# Mutating a nanobody against PurQ

The target is phosphoribosylformylglycinamidine synthase subunit PurQ.

Target sequence: MKFAVIQFPGSNCDLDMLHAIRDSLGEEAEYIWHAETSLAGFDAVLLPGGFSYGDYLRTGAIAKFSSIMPEVLRFAEMGKPVLGVCNGFQILTEIGLLPGALIRNNNLHFICKTVPLRVANASTMFTELYEEGEIIQVPVAHGEGNYYCDDETLLKLKENNQIVFTYDSVNPNGSRADIAGIVNERGNVLGMMPHPERAVEEIIGGTDGLRLFESVVKAWKEEQVNA

Starting nanobody, numbered sequentially along the chain: EVQLVESGGGTVQPGGSLRLSCEVSGTIRRIYRMGWDRQAPGKQRELVATISSNGRINYADSVKGRFAISRDKDKNTVYLEMNNLKPEDTAVYYCDVRYVLPGGMGQERSWGQGTQVTVSS

Predicted complex (target, then binder):
Amino acid sequence: MKFAVIQFPGSNCDLDMLHAIRDSLGEEAEYIWHAETSLAGFDAVLLPGGFSYGDYLRTGAIAKFSSIMPEVLRFAEMGKPVLGVCNGFQILTEIGLLPGALIRNNNLHFICKTVPLRVANASTMFTELYEEGEIIQVPVAHGEGNYYCDDETLLKLKENNQIVFTYDSVNPNGSRADIAGIVNERGNVLGMMPHPERAVEEIIGGTDGLRLFESVVKAWKEEQVNA
Amino acid sequence: EVQLVESGGGTVQPGGSLRLSCEVSGTIRRIYRMGWDRQAPGKQRELVATISSNGRINYADSVKGRFAISRDKDKNTVYLEMNNLKPEDTAVYYCDVRYVLPGGMGQERSWGQGTQVTVSS
Repeated sequence: MKFAVIQFPGSNCDLDMLHAIRDSLGEEAEYIWHAETSLAGFDAVLLPGGFSYGDYLRTGAIAKFSSIMPEVLRFAEMGKPVLGVCNGFQILTEIGLLPGALIRNNNLHFICKTVPLRVANASTMFTELYEEGEIIQVPVAHGEGNYYCDDETLLKLKENNQIVFTYDSVNPNGSRADIAGIVNERGNVLGMMPHPERAVEEIIGGTDGLRLFESVVKAWKEEQVNA
Repeated sequence: EVQLVESGGGTVQPGGSLRLSCEVSGTIRRIYRMGWDRQAPGKQRELVATISSNGRINYADSVKGRFAISRDKDKNTVYLEMNNLKPEDTAVYYCDVRYVLPGGMGQERSWGQGTQVTVSS
């Protein structure tokens, strides 16, 4: 399986994402600069985070003006996997692939720690290898990770089983309904604030994020058998 | 296309039992989840029970210990065994399936036409 890792100006997590795919997952990955116009030959799109601290406005500008975004939208429409992590999740909300918004943490501080997440939905291409209700340990690193949506949107997310990860026991940023990660209605676009690419090796944060990427590969292999 | 055929509804006295079934047919690459929703008159539709492709089962609190969901993988059929039925269980019950069509990885969701369950003394 071949993953496109989108590179944004000032991103620091693109290397973690590439390493997670190539070295921990054992699949193909290549960098695609955000100003390029084609994702031809790729099976999945990864939008990494790790932009400069407090750079929420630059993320919005990147989402509006990056030449690769029409291809990201096309991948989502085709039912192909799209993952946005941290600033990548913010980009997915800005381009309209996911509902809601990311705002400043309710304590107004940057947070960098490993947190417990609950797997709220294990019936997606991203979570099939997890057990529903399972508690996993995944790193967070953000100042604007507070997920917000209105009451109508929250009701729809719950009714459609679009809430995939929730913060367990402690909400580090004030995200509504403890939401840590959501999918679109078809379950092929995932946005999450915790960094699964930093939880793929036991020495560096455990392996609780690896099963997310393995789930995607498993689902892709099953589609190839029927293609 | 994909078709959901429900059966097993009816009228029963309080404390009685019914078994619902739903057969899923059509060209489907994968079923992610099968389940049952219900809608009582004047109320919103609610999830009753689900069974995932990996066999994980979930129940609404109101039916735990009384209802049992199961499936037959060979026939793409989901069952709901409803025991110790109460007047509050009176509703239209809908088969609720999440699946993937050939040629994509995105999930689709379909509901059956519904089957009436009436619990009356």

Every structure and binding change here is a computer prediction, with nothing measured in the lab.

## Design 1: G106D

Gly106, in the binder's CDR3 loop, grazes target Gly79, Met125 and Arg186. Does G106D weaken predicted binding?

Result: Yes, by a lot. No reliable pose emerges, so we can only infer that this spot lacks room for aspartate or disfavors its charge. The starting nanobody remains the incumbent, our best design so far.

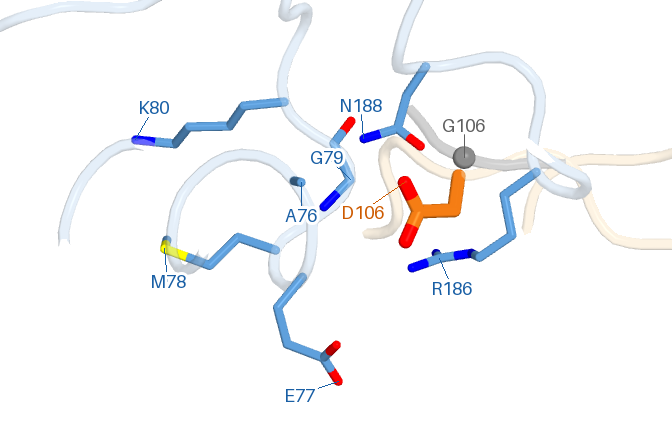
G106D overlaid on the earlier pose near target Gly79 and Arg186, with the old residue gray, the new one orange and target residues blue. These views use one predicted model apiece and draw its polar contacts as dashes; only those that persist from model to model count as bonds in the text.

## Design 2: R29P+R30G

In CDR1, Arg29 forms a salt bridge with target Glu223, and Arg30 with target Glu128 and Glu222. What is the net effect of R29P+R30G?

Result: A large predicted loss, so the incumbent stays. The binder cannot be placed confidently. Removing positive charge beside an acidic patch may be responsible, though proline and glycine could also reshape the loop.

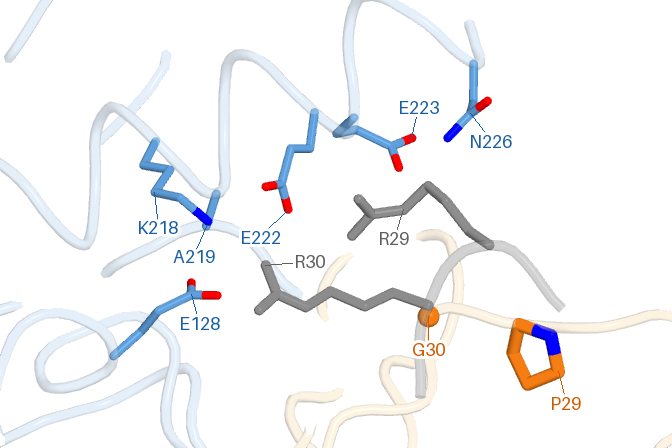
R29P+R30G overlaid on the earlier pose near target Glu128, Glu222 and Glu223.

## Design 3: Y32R+G104S

Tyr32 in CDR1 rests against target Ser123 and Thr124, while the backbone of CDR3's Gly104 hydrogen-bonds to target Glu223. Is Y32R+G104S likely to hurt?

Result: Yes, predicted binding falls, and the pair is dropped. Arg32 forms a salt bridge with target Glu128 and Ser104 bonds to target Arg186, but binder Gln107 loses its bond to target Ser123. The new contacts apparently fail to repay the old ones.

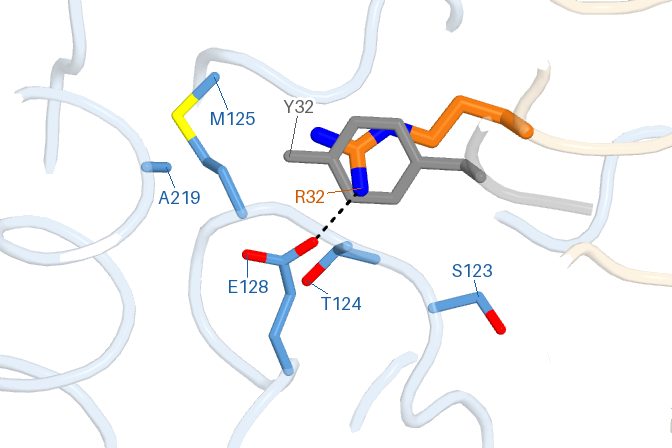
Y32R with target Ser123, Thr124 and Glu128.

## Design 4: R98Y+Q107F

In CDR3, Arg98 hydrogen-bonds to the target backbone at Asn160, and Gln107 does so at Ser123 and Arg186. Does R98Y+Q107F make a weaker binder?

Result: Yes, far weaker in prediction, and neither mutation is kept. There is no dependable pose to inspect, but one or both rigid rings may fit poorly where flexible chains lay.

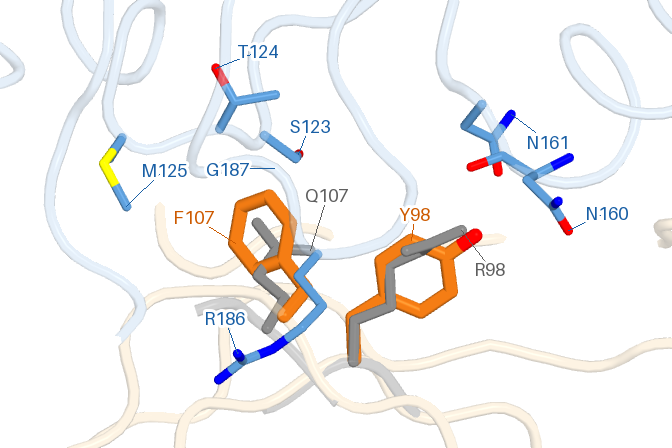
R98Y+Q107F overlaid on the earlier pose near target Ser123, Asn160 and Arg186.

## Design 5: R56Y

Arg56 in CDR2 forms a salt bridge with target Glu131 and bonds to the backbone of target Glu132. What does R56Y do to binding overall?

Result: A large computed loss, leaving the incumbent in place. With no trustworthy pose, the cause is uncertain. A bulky ring may sit badly against these glutamates.

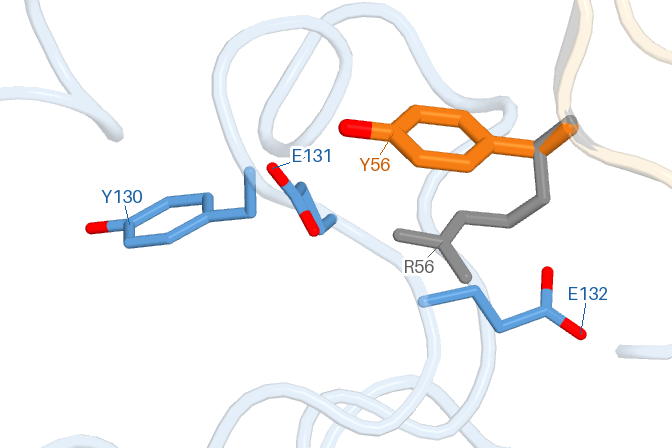
R56Y overlaid on the earlier pose near target Glu131 and Glu132.

## Design 6: R33Y+M105L+G106V

Arg33 in CDR1 hydrogen-bonds to target Asn161. In CDR3, beside the lightly engaged Gly106, Met105 nestles among target Pro81, Met125, Ala219, Trp220 and Glu223. Should we expect R33Y+M105L+G106V to hurt?

Result: Yes, modelled binding weakens, and the set is discarded. Tyr33 only brushes target Asn161, and Leu105 misses target Met125 and Trp220. Val106 gains packing, but binder Glu108 loses its salt bridge to target Arg186. Branched leucine may fill the pocket less well, though no mutation can be blamed alone.

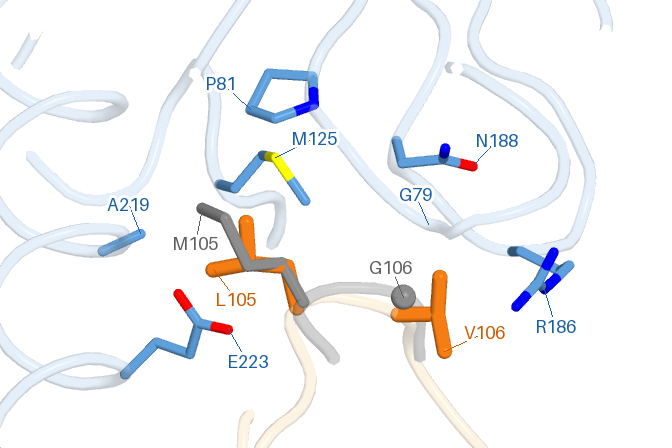
M105L+G106V with target Pro81, Met125 and Arg186.

## Design 7: R33I

Binder Arg33, with its hydrogen bond to target Asn161, now changes alone. Does R33I weaken binding?

Result: No, predicted binding strengthens, making this the incumbent. Ile33 sits against target Ser123. Binder Arg56 gains a salt bridge to target Glu132, and binder Arg109 a hydrogen bond to target Asn160. A compact nonpolar side chain may let its neighbors settle more favorably.

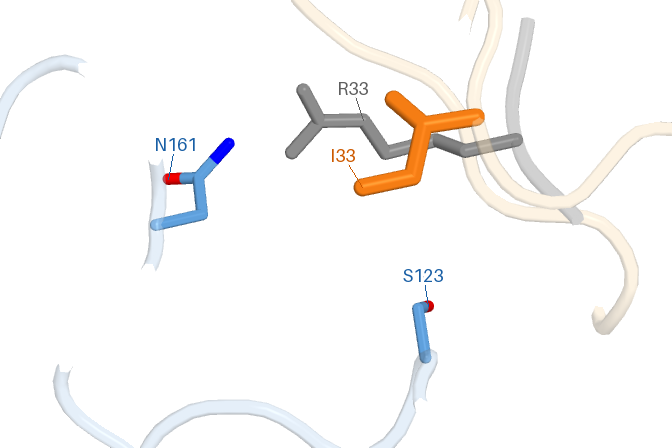
R33I with target Ser123 and Asn161.

## Design 8: R29Y+R30N+G104Y

Binder Arg29 and Arg30 pair with target Glu223, Glu128 and Glu222, while Gly104's backbone bonds to target Glu223. What is the net effect of R29Y+R30N+G104Y?

Result: A large predicted loss, with no convincing pose, so the incumbent holds. As in design 2, both arginines are gone, suggesting that their charge matters, although Tyr104 could contribute.

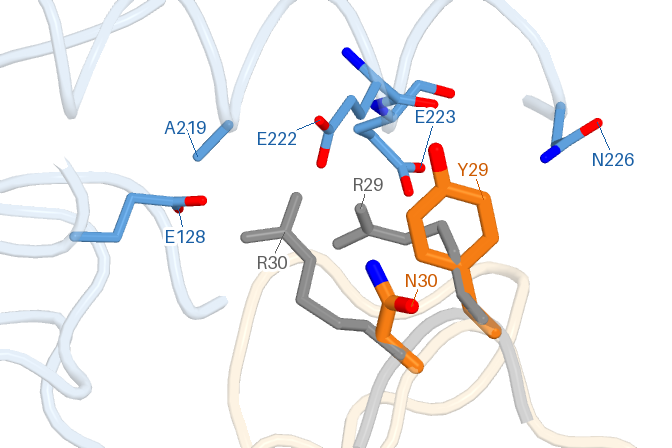
R29Y+R30N overlaid on the earlier pose near target Glu128, Glu222 and Glu223.

## Design 9: G104R

Binder Gly104 contacts target Glu223 through its backbone. Is G104R likely to harm the interaction?

Result: No, predicted binding stays about the same, and the incumbent is retained. Arg104 merely skims target Glu223, while binder Arg29 gains a salt bridge to target Glu222. Gains and losses may cancel.

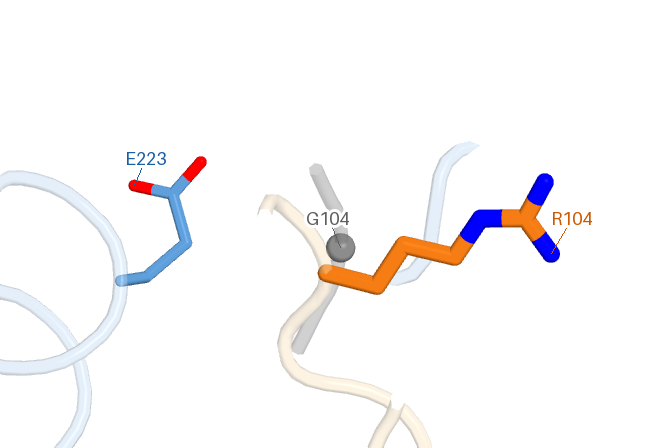
G104R with target Glu223.

## Design 10: N54K

Asn54 in CDR2 hardly reaches target Tyr130. Does N54K make a weaker binder?

Result: No, a stronger one in prediction, and it becomes the incumbent. Lys54 hydrogen-bonds to the target backbone at Ala122, Glu128 and Tyr130. Its longer chain probably delivers a positive amine to carbonyl oxygens that asparagine cannot reach.

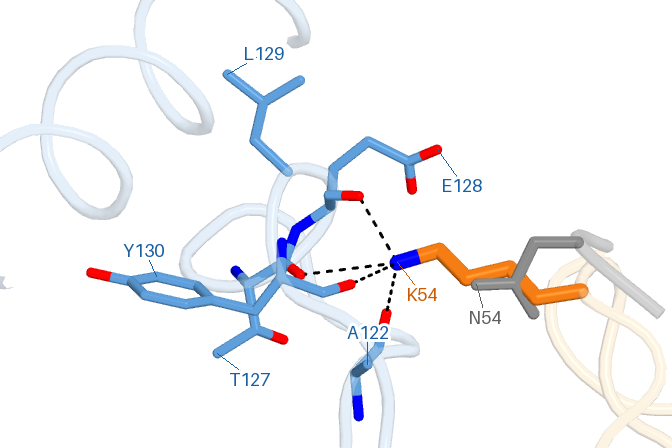
N54K with target Ala122, Glu128 and Tyr130.

## Design 11: Q107M

Binder Gln107 bonds to the backbone of target Ser123 and pairs backbone to backbone with target Arg186. Where does Q107M leave binding?

Result: With a predicted net gain, so the mutation is kept. Met107 gives up the first bond, retains the pairing and adds another bond from its backbone to target Arg186. Binder Ile33 shifts to target Asn161, and framework Leu47 meets target Glu159. Flexible, nonpolar methionine may help the whole face seat better.

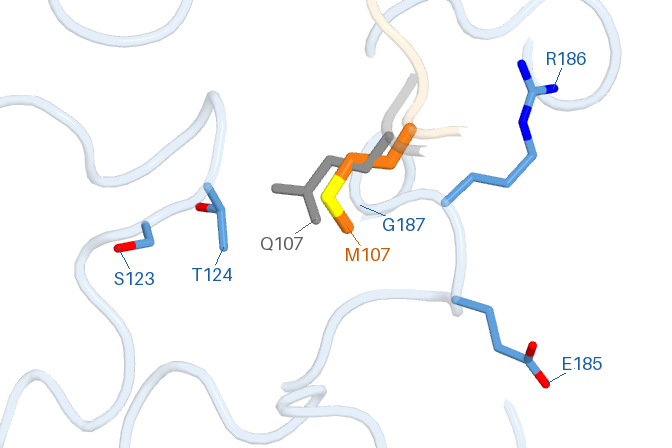
Q107M with target Ser123 and Arg186.

## Design 12: R30K

In the incumbent, Arg30 forms a salt bridge with target Glu128. Is R30K likely to hurt?

Result: No, computed binding is essentially unchanged, and arginine stays. Lys30 preserves the bridge, though it lies near the like charge of target Lys218. Either positive side chain seems adequate.

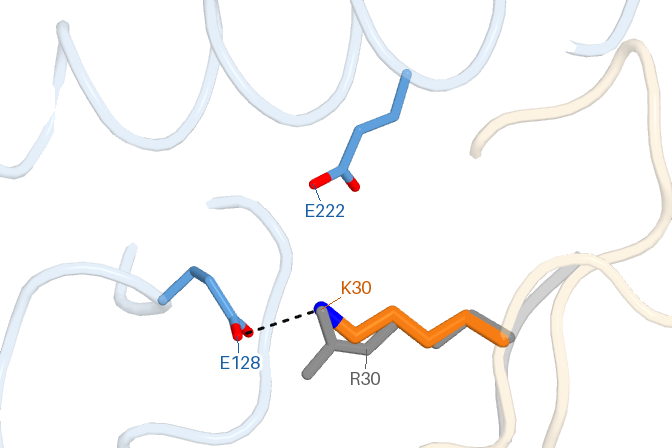
R30K with target Glu128 and Glu222.

## Design 13: S53N+N58Q+G104R

In CDR2, Ser53 hydrogen-bonds to target Ser123 and Asn58 grazes target Asn161. Binder Gly104 now only brushes target Glu223. Does S53N+N58Q+G104R weaken binding?

Result: No, predicted binding improves, and all three join the incumbent. Asn53 keeps the hydrogen bond, Gln58 makes only glancing contacts, and Arg104 sits near the like charge of target Arg186. These contacts do not explain the gain.

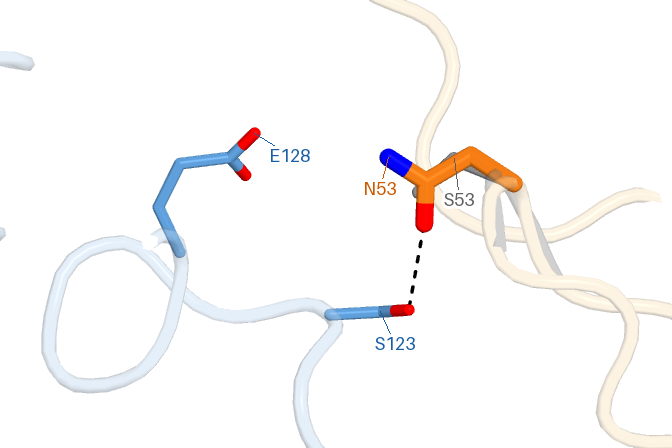
S53N with target Ser123 and Glu128.

## Design 14: Y32R

Binder Tyr32 still lies against target Ser123 and Thr124. What is the net effect of Y32R alone?

Result: No appreciable predicted change, so tyrosine stays. Arg32 keeps that packing and adds a bond to target Ser123's backbone and a salt bridge to target Glu128, perhaps offset by the cost of shedding water. This casts suspicion on G104S in design 3, although the backgrounds differ.

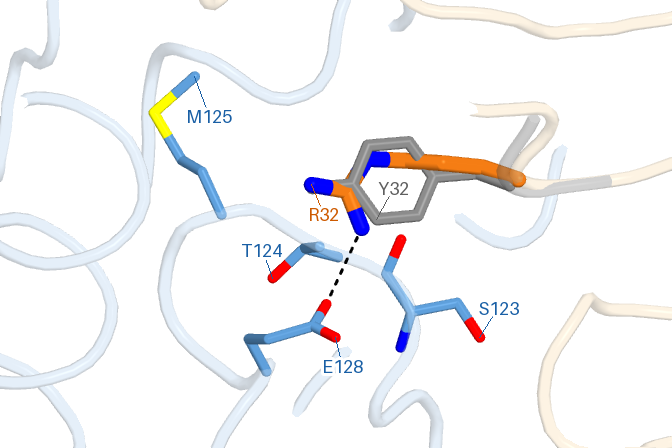
Y32R with target Ser123, Thr124 and Glu128.

## Design 15: S52T+R56A

Ser52 in CDR2 lightly contacts target Ser123 and Glu132. Binder Arg56 now forms a salt bridge with target Glu132 and hydrogen bonds with target Ala120 and Asn161. Is S52T+R56A likely to hurt?

Result: No, it is predicted to help, and both are adopted. Thr52 presses against target Ser123, Ala56 still touches target Glu132, and binder Arg98 gains a bond to target Asn161. Threonine's extra methyl may improve the fit, but neither mutation is tested alone. Since arginine is dispensable here, bulk seems likelier than lost charge to explain design 5.

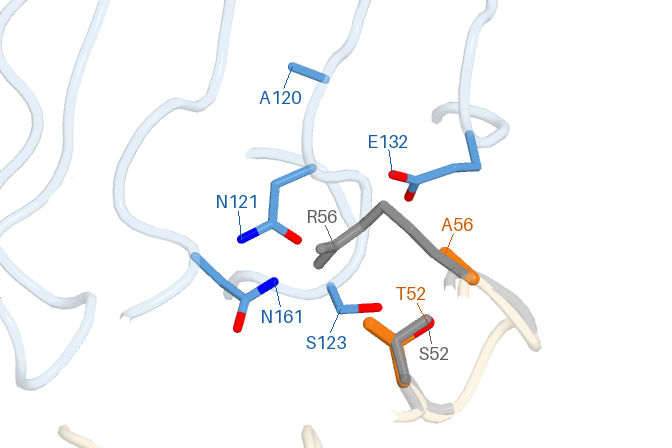
S52T+R56A with target Ser123, Glu132 and Asn161.

## Design 16: Y32Q+M105W+M107Q

Binder Tyr32 rests on target Ser123 and Thr124, Met105 fills the pocket by target Trp220, and Met107 lies along target Arg186. Does Y32Q+M105W+M107Q make a weaker binder?

Result: Yes, far weaker in prediction, so the incumbent stands. Gln32 trades its packing for a bond to the target backbone, and binder Thr52 loses its packing against target Ser123. Trp105 keeps the pocket contacts and also reaches target Met1, Gly79 and Lys80, while Gln107 reverses an earlier favorable mutation. Tryptophan may disturb the fit despite touching more, but the three effects cannot be separated.

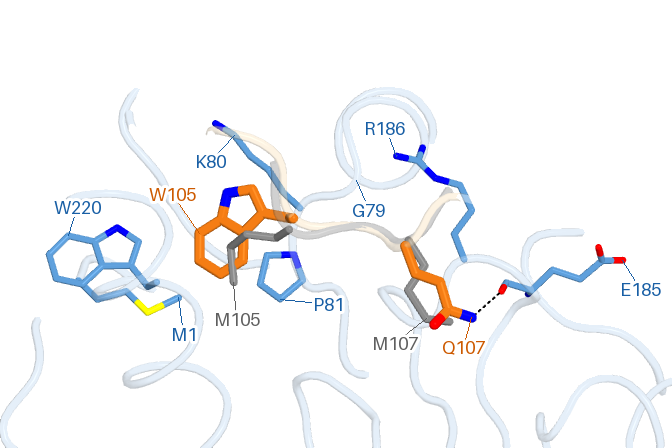
M105W+M107Q with target Pro81, Arg186 and Trp220.

## R33I+S52T+N53 and their companions: the final design

The overall best carries R33I+S52T+S53N+N54K+R56A+N58Q+G104R+Q107M. It has a confidently modelled interface and is predicted to bind far better than the start.

Final sequence: EVQLVESGGGTVQPGGSLRLSCEVSGTIRRIYIMGWDRQAPGKQRELVATITNKGAIQYADSVKGRFAISRDKDKNTVYLEMNNLKPEDTAVYYCDVRYVLPGRMGMERSWGQGTQVTVSS

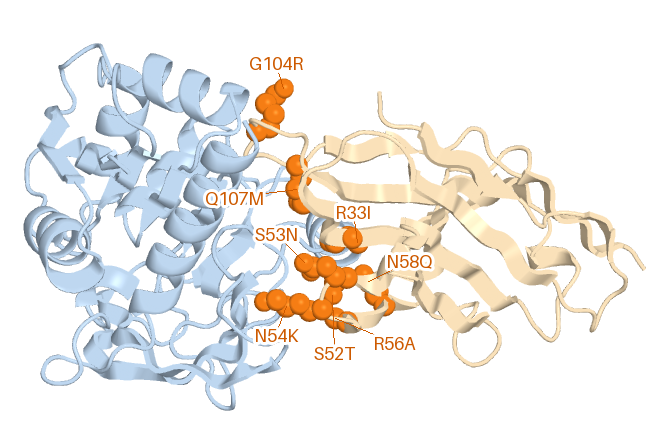
The final complex, with the target pale blue, the binder pale orange and side chains that differ from the start as orange spheres.

## What PurQ wants from a binder

The predictions favor positive charge at binder positions 29 and 30, facing the target's glutamates, and a lysine at 54 to reach backbone carbonyls. In CDR3, they favor methionine at 107 along target Arg186, and the best design retains Met105 in its largely hydrophobic pocket, tiny Gly106 and hydrogen-bonding Arg98. Compact side chains suit binder position 33 and, changed together, 52 and 56. Position 32 accepts tyrosine or arginine, and 104 glycine or arginine.

The predictions disfavor aspartate at 106 and tyrosine at 56. Less certainly, because the mutations come in groups, they also argue against removing both charges at 29 and 30, replacing Met105, or putting aromatic rings at both 98 and 107.